# Fitting a nanobody to a helix and a strand of uS10

A methionine on a helix of archaeal uS10, a protein of the small ribosomal subunit, sits at the heart of this binding site. Its flexible, greasy side chain has two arginines for neighbours and a beta strand nearby.

Target sequence: MSKARIRLESQNCADLDAVCNQIRDIAVRAGVELKGPVPLPTKKLRISTRKTPCGDGSDTYEKWEMRIHKRLIEITADDRIMREVMRIRIPDSVHVEMTLG

Starting nanobody: QVQLVESGGGLVQAGGSLRLSCAASGFTADDRVDAWFRRAPGKEREFVAAILYSGSMTFYTDSVKGRFTISRDHAKNTVSLQMNSLRPEDTAVYYCATKRLDGDYQYWGQGTRVTVSA

In silico complex, binder last:
Amino acid sequence: MSKARIRLESQNCADLDAVCNQIRDIAVRAGVELKGPVPLPTKKLRISTRKTPCGDGSDTYEKWEMRIHKRLIEITADDRIMREVMRIRIPDSVHVEMTLG
Amino acid sequence: QVQLVESGGGLVQAGGSLRLSCAASGFTADDRVDAWFRRAPGKEREFVAAILYSGSMTFYTDSVKGRFTISRDHAKNTVSLQMNSLRPEDTAVYYCATKRLDGDYQYWGQGTRVTVSA
């Protein structure tokens, strides 16, 4: 049996929490211990974009702040549990990175 | 007639970087998993990293976390392994492999050698 540290991130908290809940449901059904989800520091990205196309005579910039919410889950997992996790339908807004130790 | 062809191996000094690529042909599945494995001299082949076809999930062995990044280019049907902060213990022949999600890795490349000198 090995431990999996699962890092999830998304701009959409609802999608993020839904994926976390699916992982928890897998752990409950399999009878394994799950630690987390622990919220990690939110990543903030500042993006400057041009509002006017080239050729209009002047440039203006619009500033956007994007927030990337992060969660960490640790689960004791075997091949069966990991295959179930791989079957989770992940929304386009969510990225999952796992470290297998 | 599935073919996997690795490239990008070579000799590099410790702390350096290499980018491995795996070009795949003849295997198309929405549920496929592509992975990198490595075999160091005198050791068994070990898992390094994997990525789902969608790119939504990536997997790393603990010893390479934070240093290696797996990625997929759908247009070129390639999977890459960016290896940064290389160490002598990363010296190995690196293999790409692919499988269906519920299957075992049955398709393998011939391997590309990575040597990290002190």

Every structure and binding outcome here comes from computation, with nothing measured. Numbering runs sequentially along each chain rather than following an antibody scheme.

At the start, binder residues 56 to 62, in CDR2 and the adjoining framework, pair with the backbone of the target's strand at V96, M98 and L100. Binder M57, F59 and L101 surround that central methionine, M86, while CDR3 aspartates D102 and D104 form salt bridges with target R87 and R83, respectively.

## 1. F59->L/D102->P

This design is a much poorer predicted binder than the start, which remains the working design. Binder F59 originally rests against target M82, M86, M98 and L100. Leucine may underfill that patch, and proline cannot keep the salt bridge to target R87, but no reliable pose emerges and either could be responsible.

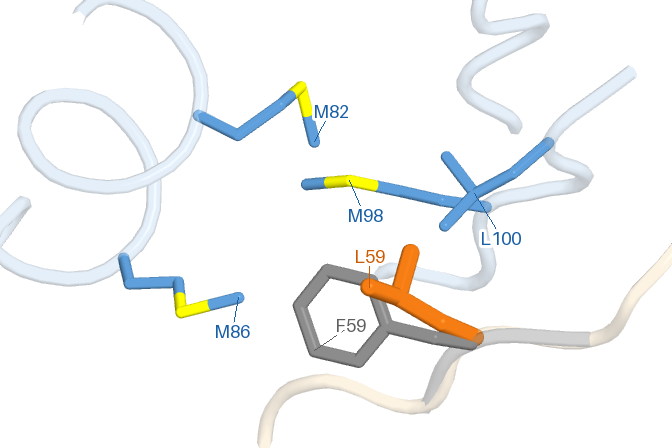
F59->L overlaid on the earlier pose near target M82, M86, M98 and L100, with the old side chain gray, the new one orange and target residues blue. Here and below, any dashes link polar atoms that lie close in one sampled model; the text goes by what most predictions agree on, which may be fewer bonds.

## 2. G55->Y/T58->L

These CDR2 mutations are predicted to be harmful. Position 55 trades a glancing contact with target H95 for equally faint ones with I88, R89 and I90. Binder L58 keeps the backbone pairing, while M57 shifts from target V85 to M98. Threonine's preference for strands may matter, though the contacts offer no clear explanation.

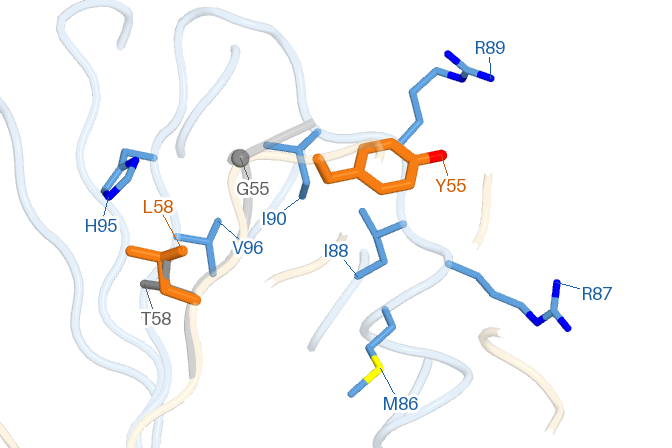
G55->Y/T58->L beside target I88, R89, I90, H95 and V96.

## 3. S56->N/G103->D

This pair is predicted to be advantageous and enters the working design. In CDR2, N56 exchanges contact with target I90 for H95 and adds hydrogen bonds to the backbone of target P91 and V94. In CDR3, D103 makes a backbone hydrogen bond to target R83, which glycine only grazes. Either change could supply the gain.

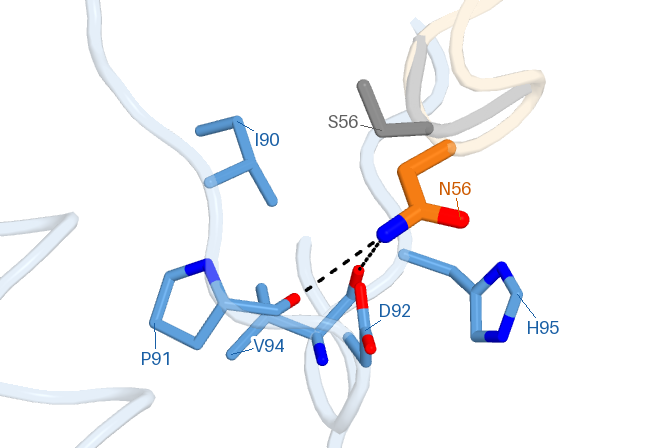
S56->N among target I90, P91, V94 and H95.

## 4. D103->W/D104->T

Replacing both CDR3 aspartates is predicted to be very damaging. In the working design, both engage target R83, through a backbone hydrogen bond and a salt bridge. The variant cannot be placed confidently, but lost negative charge and added bulk are plausible causes.

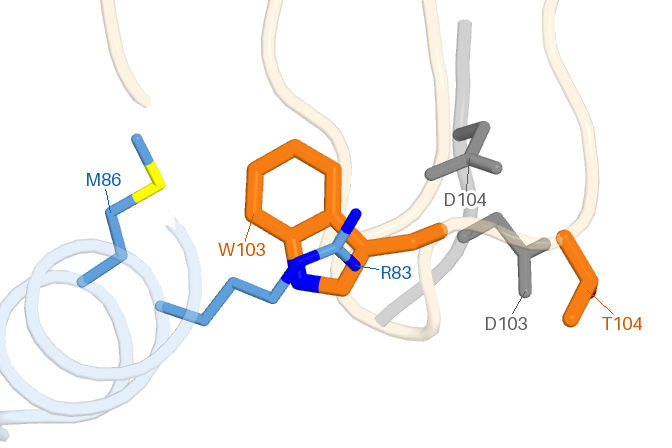
D103->W/D104->T overlaid on the earlier pose near target R83 and M86.

## 5. L52->V/N56->H

The result is a better predicted binder, and both CDR2 mutations carry forward. H56 lies against target I90 and D92 as well as H95, keeping the hydrogen bonds to V94 and V96 but losing the one to P91. The shorter V52 gives up contact with target M86. Histidine's broader packing may help, although its effect is not isolated.

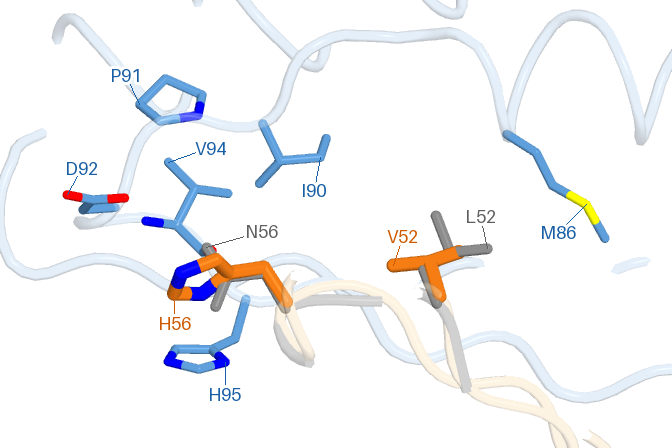
L52->V/N56->H with target M86, I90, D92, V94 and H95.

## 6. L101->W

This mutation alone is predicted to be severely harmful. The CDR3 leucine nestles against target M86 and R87, whereas tryptophan leaves no dependable pose. Its double ring is probably too large to sit against the helix.

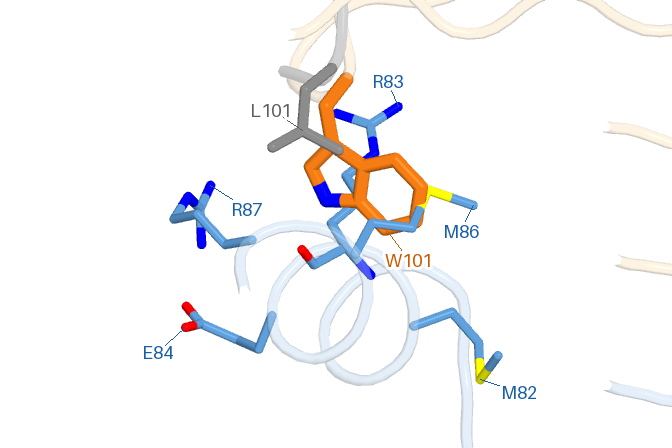
L101->W overlaid on the earlier pose near target R83, M86 and R87.

## 7. F59->E

Glutamate here makes a far poorer predicted binder. The CDR2 phenylalanine covers three target methionines, M82, M86 and M98. The new arrangement is uncertain, but burying a charge among those nonpolar side chains is likely to be costly.

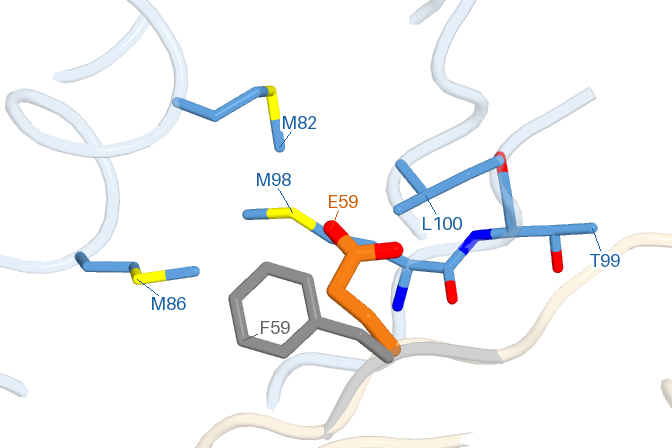
F59->E overlaid on the earlier pose beside target M82, M86 and M98.

## 8. H56->I/L101->W

The combination is predicted to be very damaging, and no convincing complex forms. Isoleucine cannot make histidine's side-chain hydrogen bond to target V94. However, tryptophan at binder 101 already causes a large drop alone, so this says little about I56.

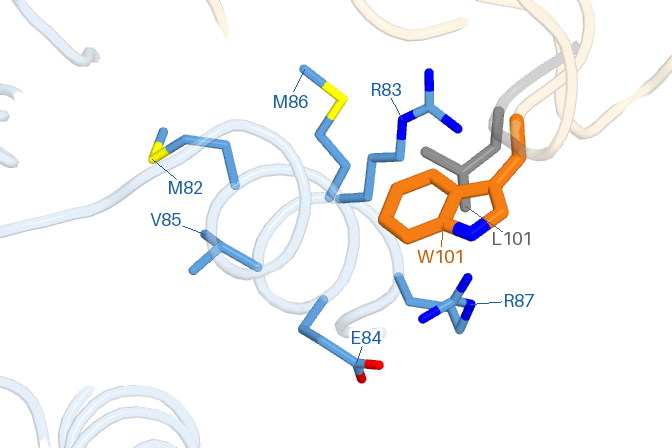
L101->W overlaid on the earlier pose along target residues M82 to R87.

## 9. L101->Y

Tyrosine gives a poorer predicted binder, though the drop is smaller than with tryptophan. Like leucine, it touches target M86 and R87, so lost partners do not explain the result. A flat ring may fit this surface less well than a compact aliphatic group.

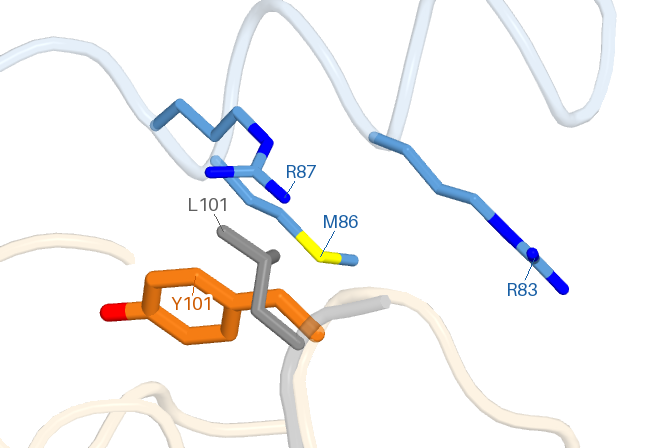
L101->Y against target R83, M86 and R87.

## 10. D30->S/H56->S

These mutations are predicted to be tolerated, with no clear change, and the working design stays. Position 30, in CDR1, has no lasting target contact either way. S56 keeps target I90 and the V96 backbone bond but loses D92, V94 and H95, while binder M57 loses target M98. Histidine's extra contacts thus appear dispensable, at least alongside S30.

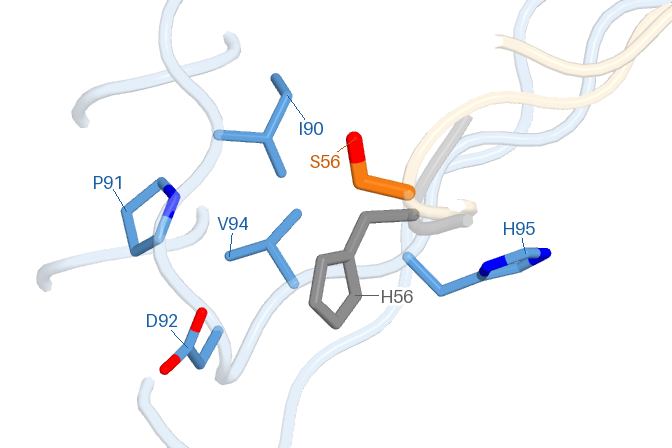
H56->S beside target I90, D92, V94 and H95.

## 11. G55->S/T58->N

This CDR2 pair is predicted to be strongly harmful, leaving the pose uncertain. In the working design, G55 brushes target H95, and T58 pairs with target V96 and M98, adding a further hydrogen bond to the V96 backbone. Losing glycine's flexibility or threonine's strand preference could upset that pairing.

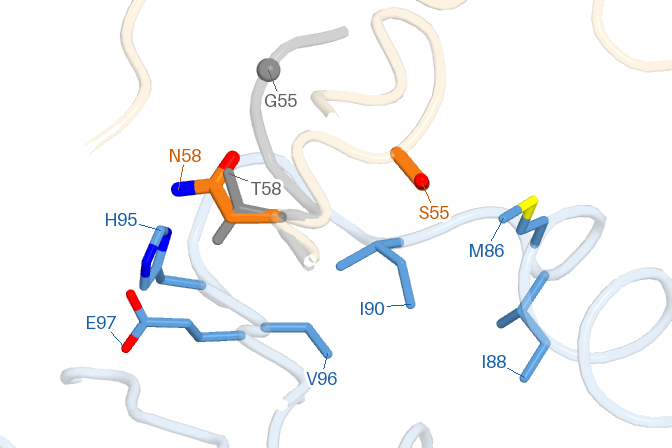
G55->S/T58->N near target H95, V96 and E97.

## 12. H56->Y/M57->F

The design is a much poorer predicted binder, without a trustworthy pose. Binder M57 normally reaches among target V85, M86, I90, V96 and M98, between helix and strand. A rigid ring may not fit there, or tyrosine may crowd the target loop where H56 sits.

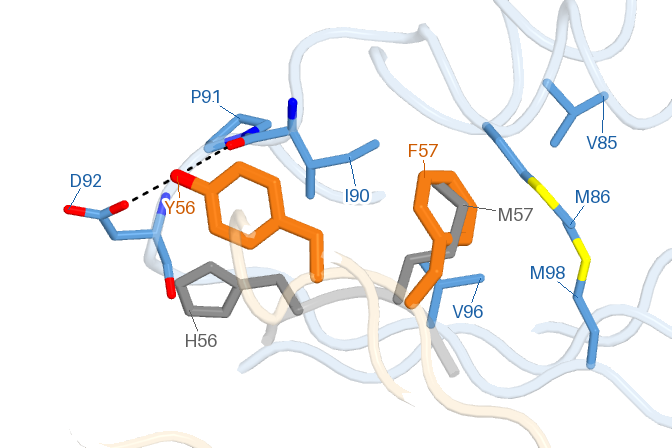
H56->Y/M57->F among target V85, M86, I90, D92, V96 and M98.

## 13. T58->I/L101->D

Together these are predicted to be highly damaging, and the binding geometry is unresolved. Isoleucine keeps threonine's branching but lacks its hydroxyl near target V96. Aspartate might seem suited to target R87, yet it removes nonpolar cover from M86. The two effects cannot be separated.

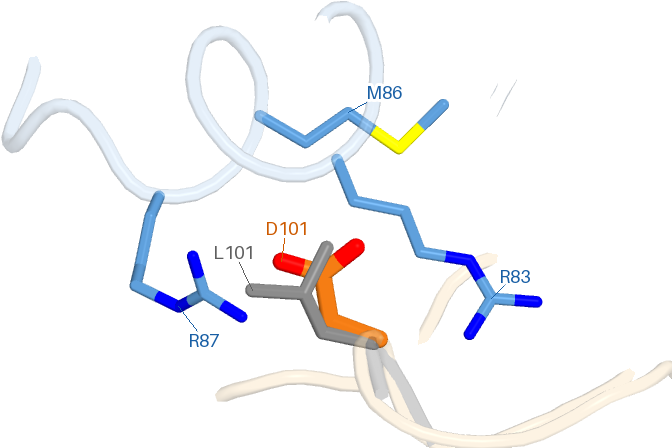
L101->D overlaid on the earlier pose near target R83, M86 and R87.

## 14. T58->W/D102->W

Two tryptophans yield a far poorer predicted binder that cannot be positioned reliably. One adds bulk where CDR2 pairs with target V96 and M98. The other removes the CDR3 charge that meets target R87. Either might destabilize the interface.

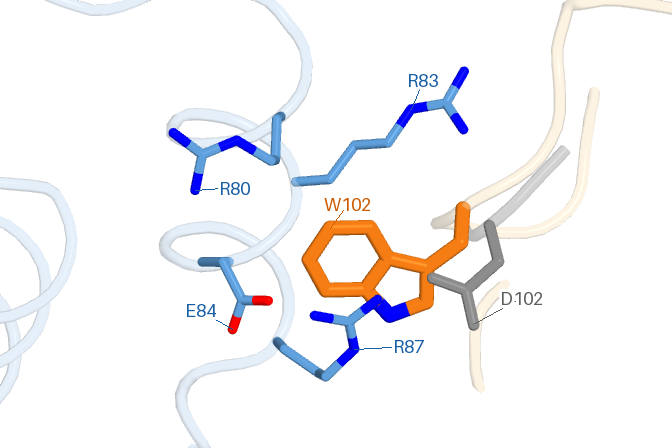
D102->W overlaid on the earlier pose beside target R80, R83, E84 and R87.

## 15. L101->I

This mutation is predicted to be helpful and joins the working design. Isoleucine retains leucine's contacts with target M86 and R87, and adds both packing and a backbone hydrogen bond with R83. Since the two side chains are the same size, the benefit probably comes from shape, with earlier branching suiting the helix surface.

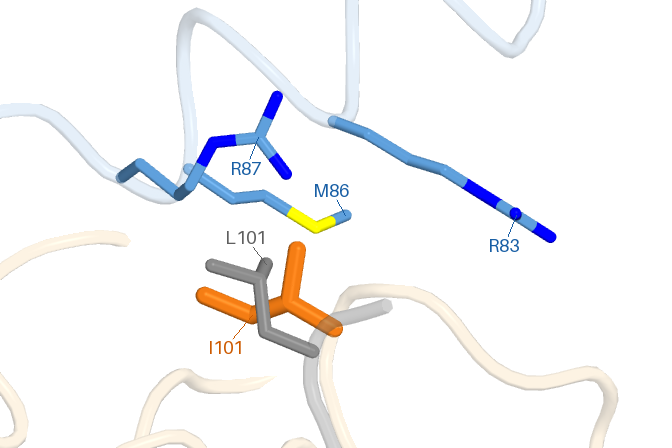
L101->I against target R83, M86 and R87.

## 16. H56->Y/F59->Y

The two tyrosines are predicted to be very harmful, with no credible pose. In the working design, H56 touches target I90 and D92 and now hydrogen-bonds to H95. A larger ring may crowd that spot, while a hydroxyl at binder 59 may sit badly among the target's methionines. Neither is tested alone.

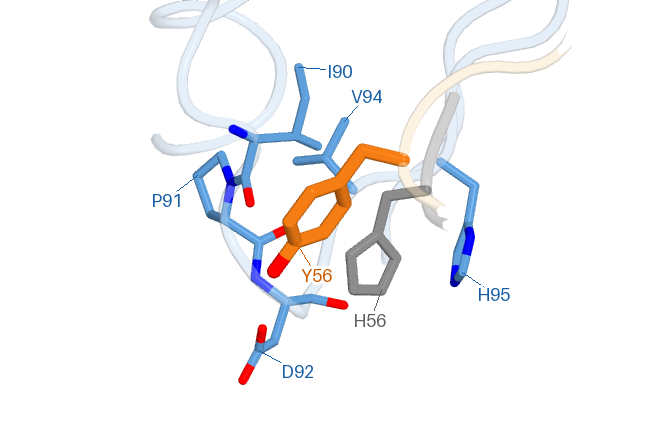
H56->Y overlaid on the earlier pose near target I90, D92 and H95.

## The best design and what the target wants

Design 15 ranks highest, with a confidently modelled interface, and is a far better predicted binder than the start. It carries L52->V/S56->H/L101->I/G103->D.

Final sequence: QVQLVESGGGLVQAGGSLRLSCAASGFTADDRVDAWFRRAPGKEREFVAAIVYSGHMTFYTDSVKGRFTISRDHAKNTVSLQMNSLRPEDTAVYYCATKRIDDDYQYWGQGTRVTVSA

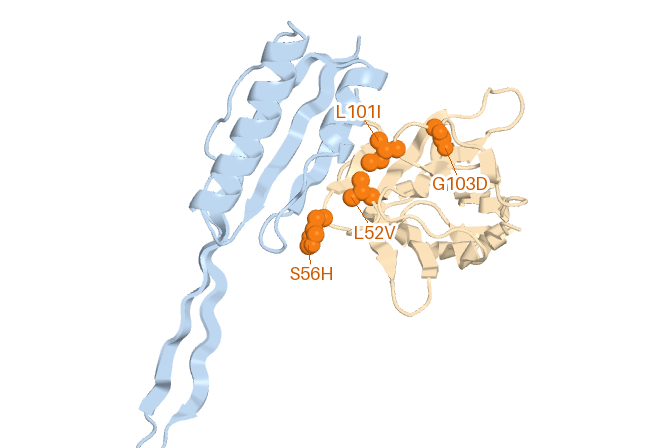
The final complex, with the target pale blue, the binder pale orange and side chains that differ from the start as orange spheres.

The predictions favor a binder that pairs with the target's strand through positions 56, 58, 60 and 62. Threonine is preferred at 58 and glycine at 55, although their replacements never come alone. Position 56 accommodates histidine, asparagine or serine.

Around target M86, they favor closely fitted nonpolar side chains: flexible methionine at binder 57, phenylalanine at 59 and compact, branched isoleucine at 101. Aspartates at binder 102 to 104 complement target R83 and R87 with salt bridges and backbone hydrogen bonds.

The clearest things to avoid are a negative charge at binder 59 and large aromatic rings at 101. Paired mutations also caution, less directly, against adding bulk at 56 to 58 or stripping CDR3 of its aspartates.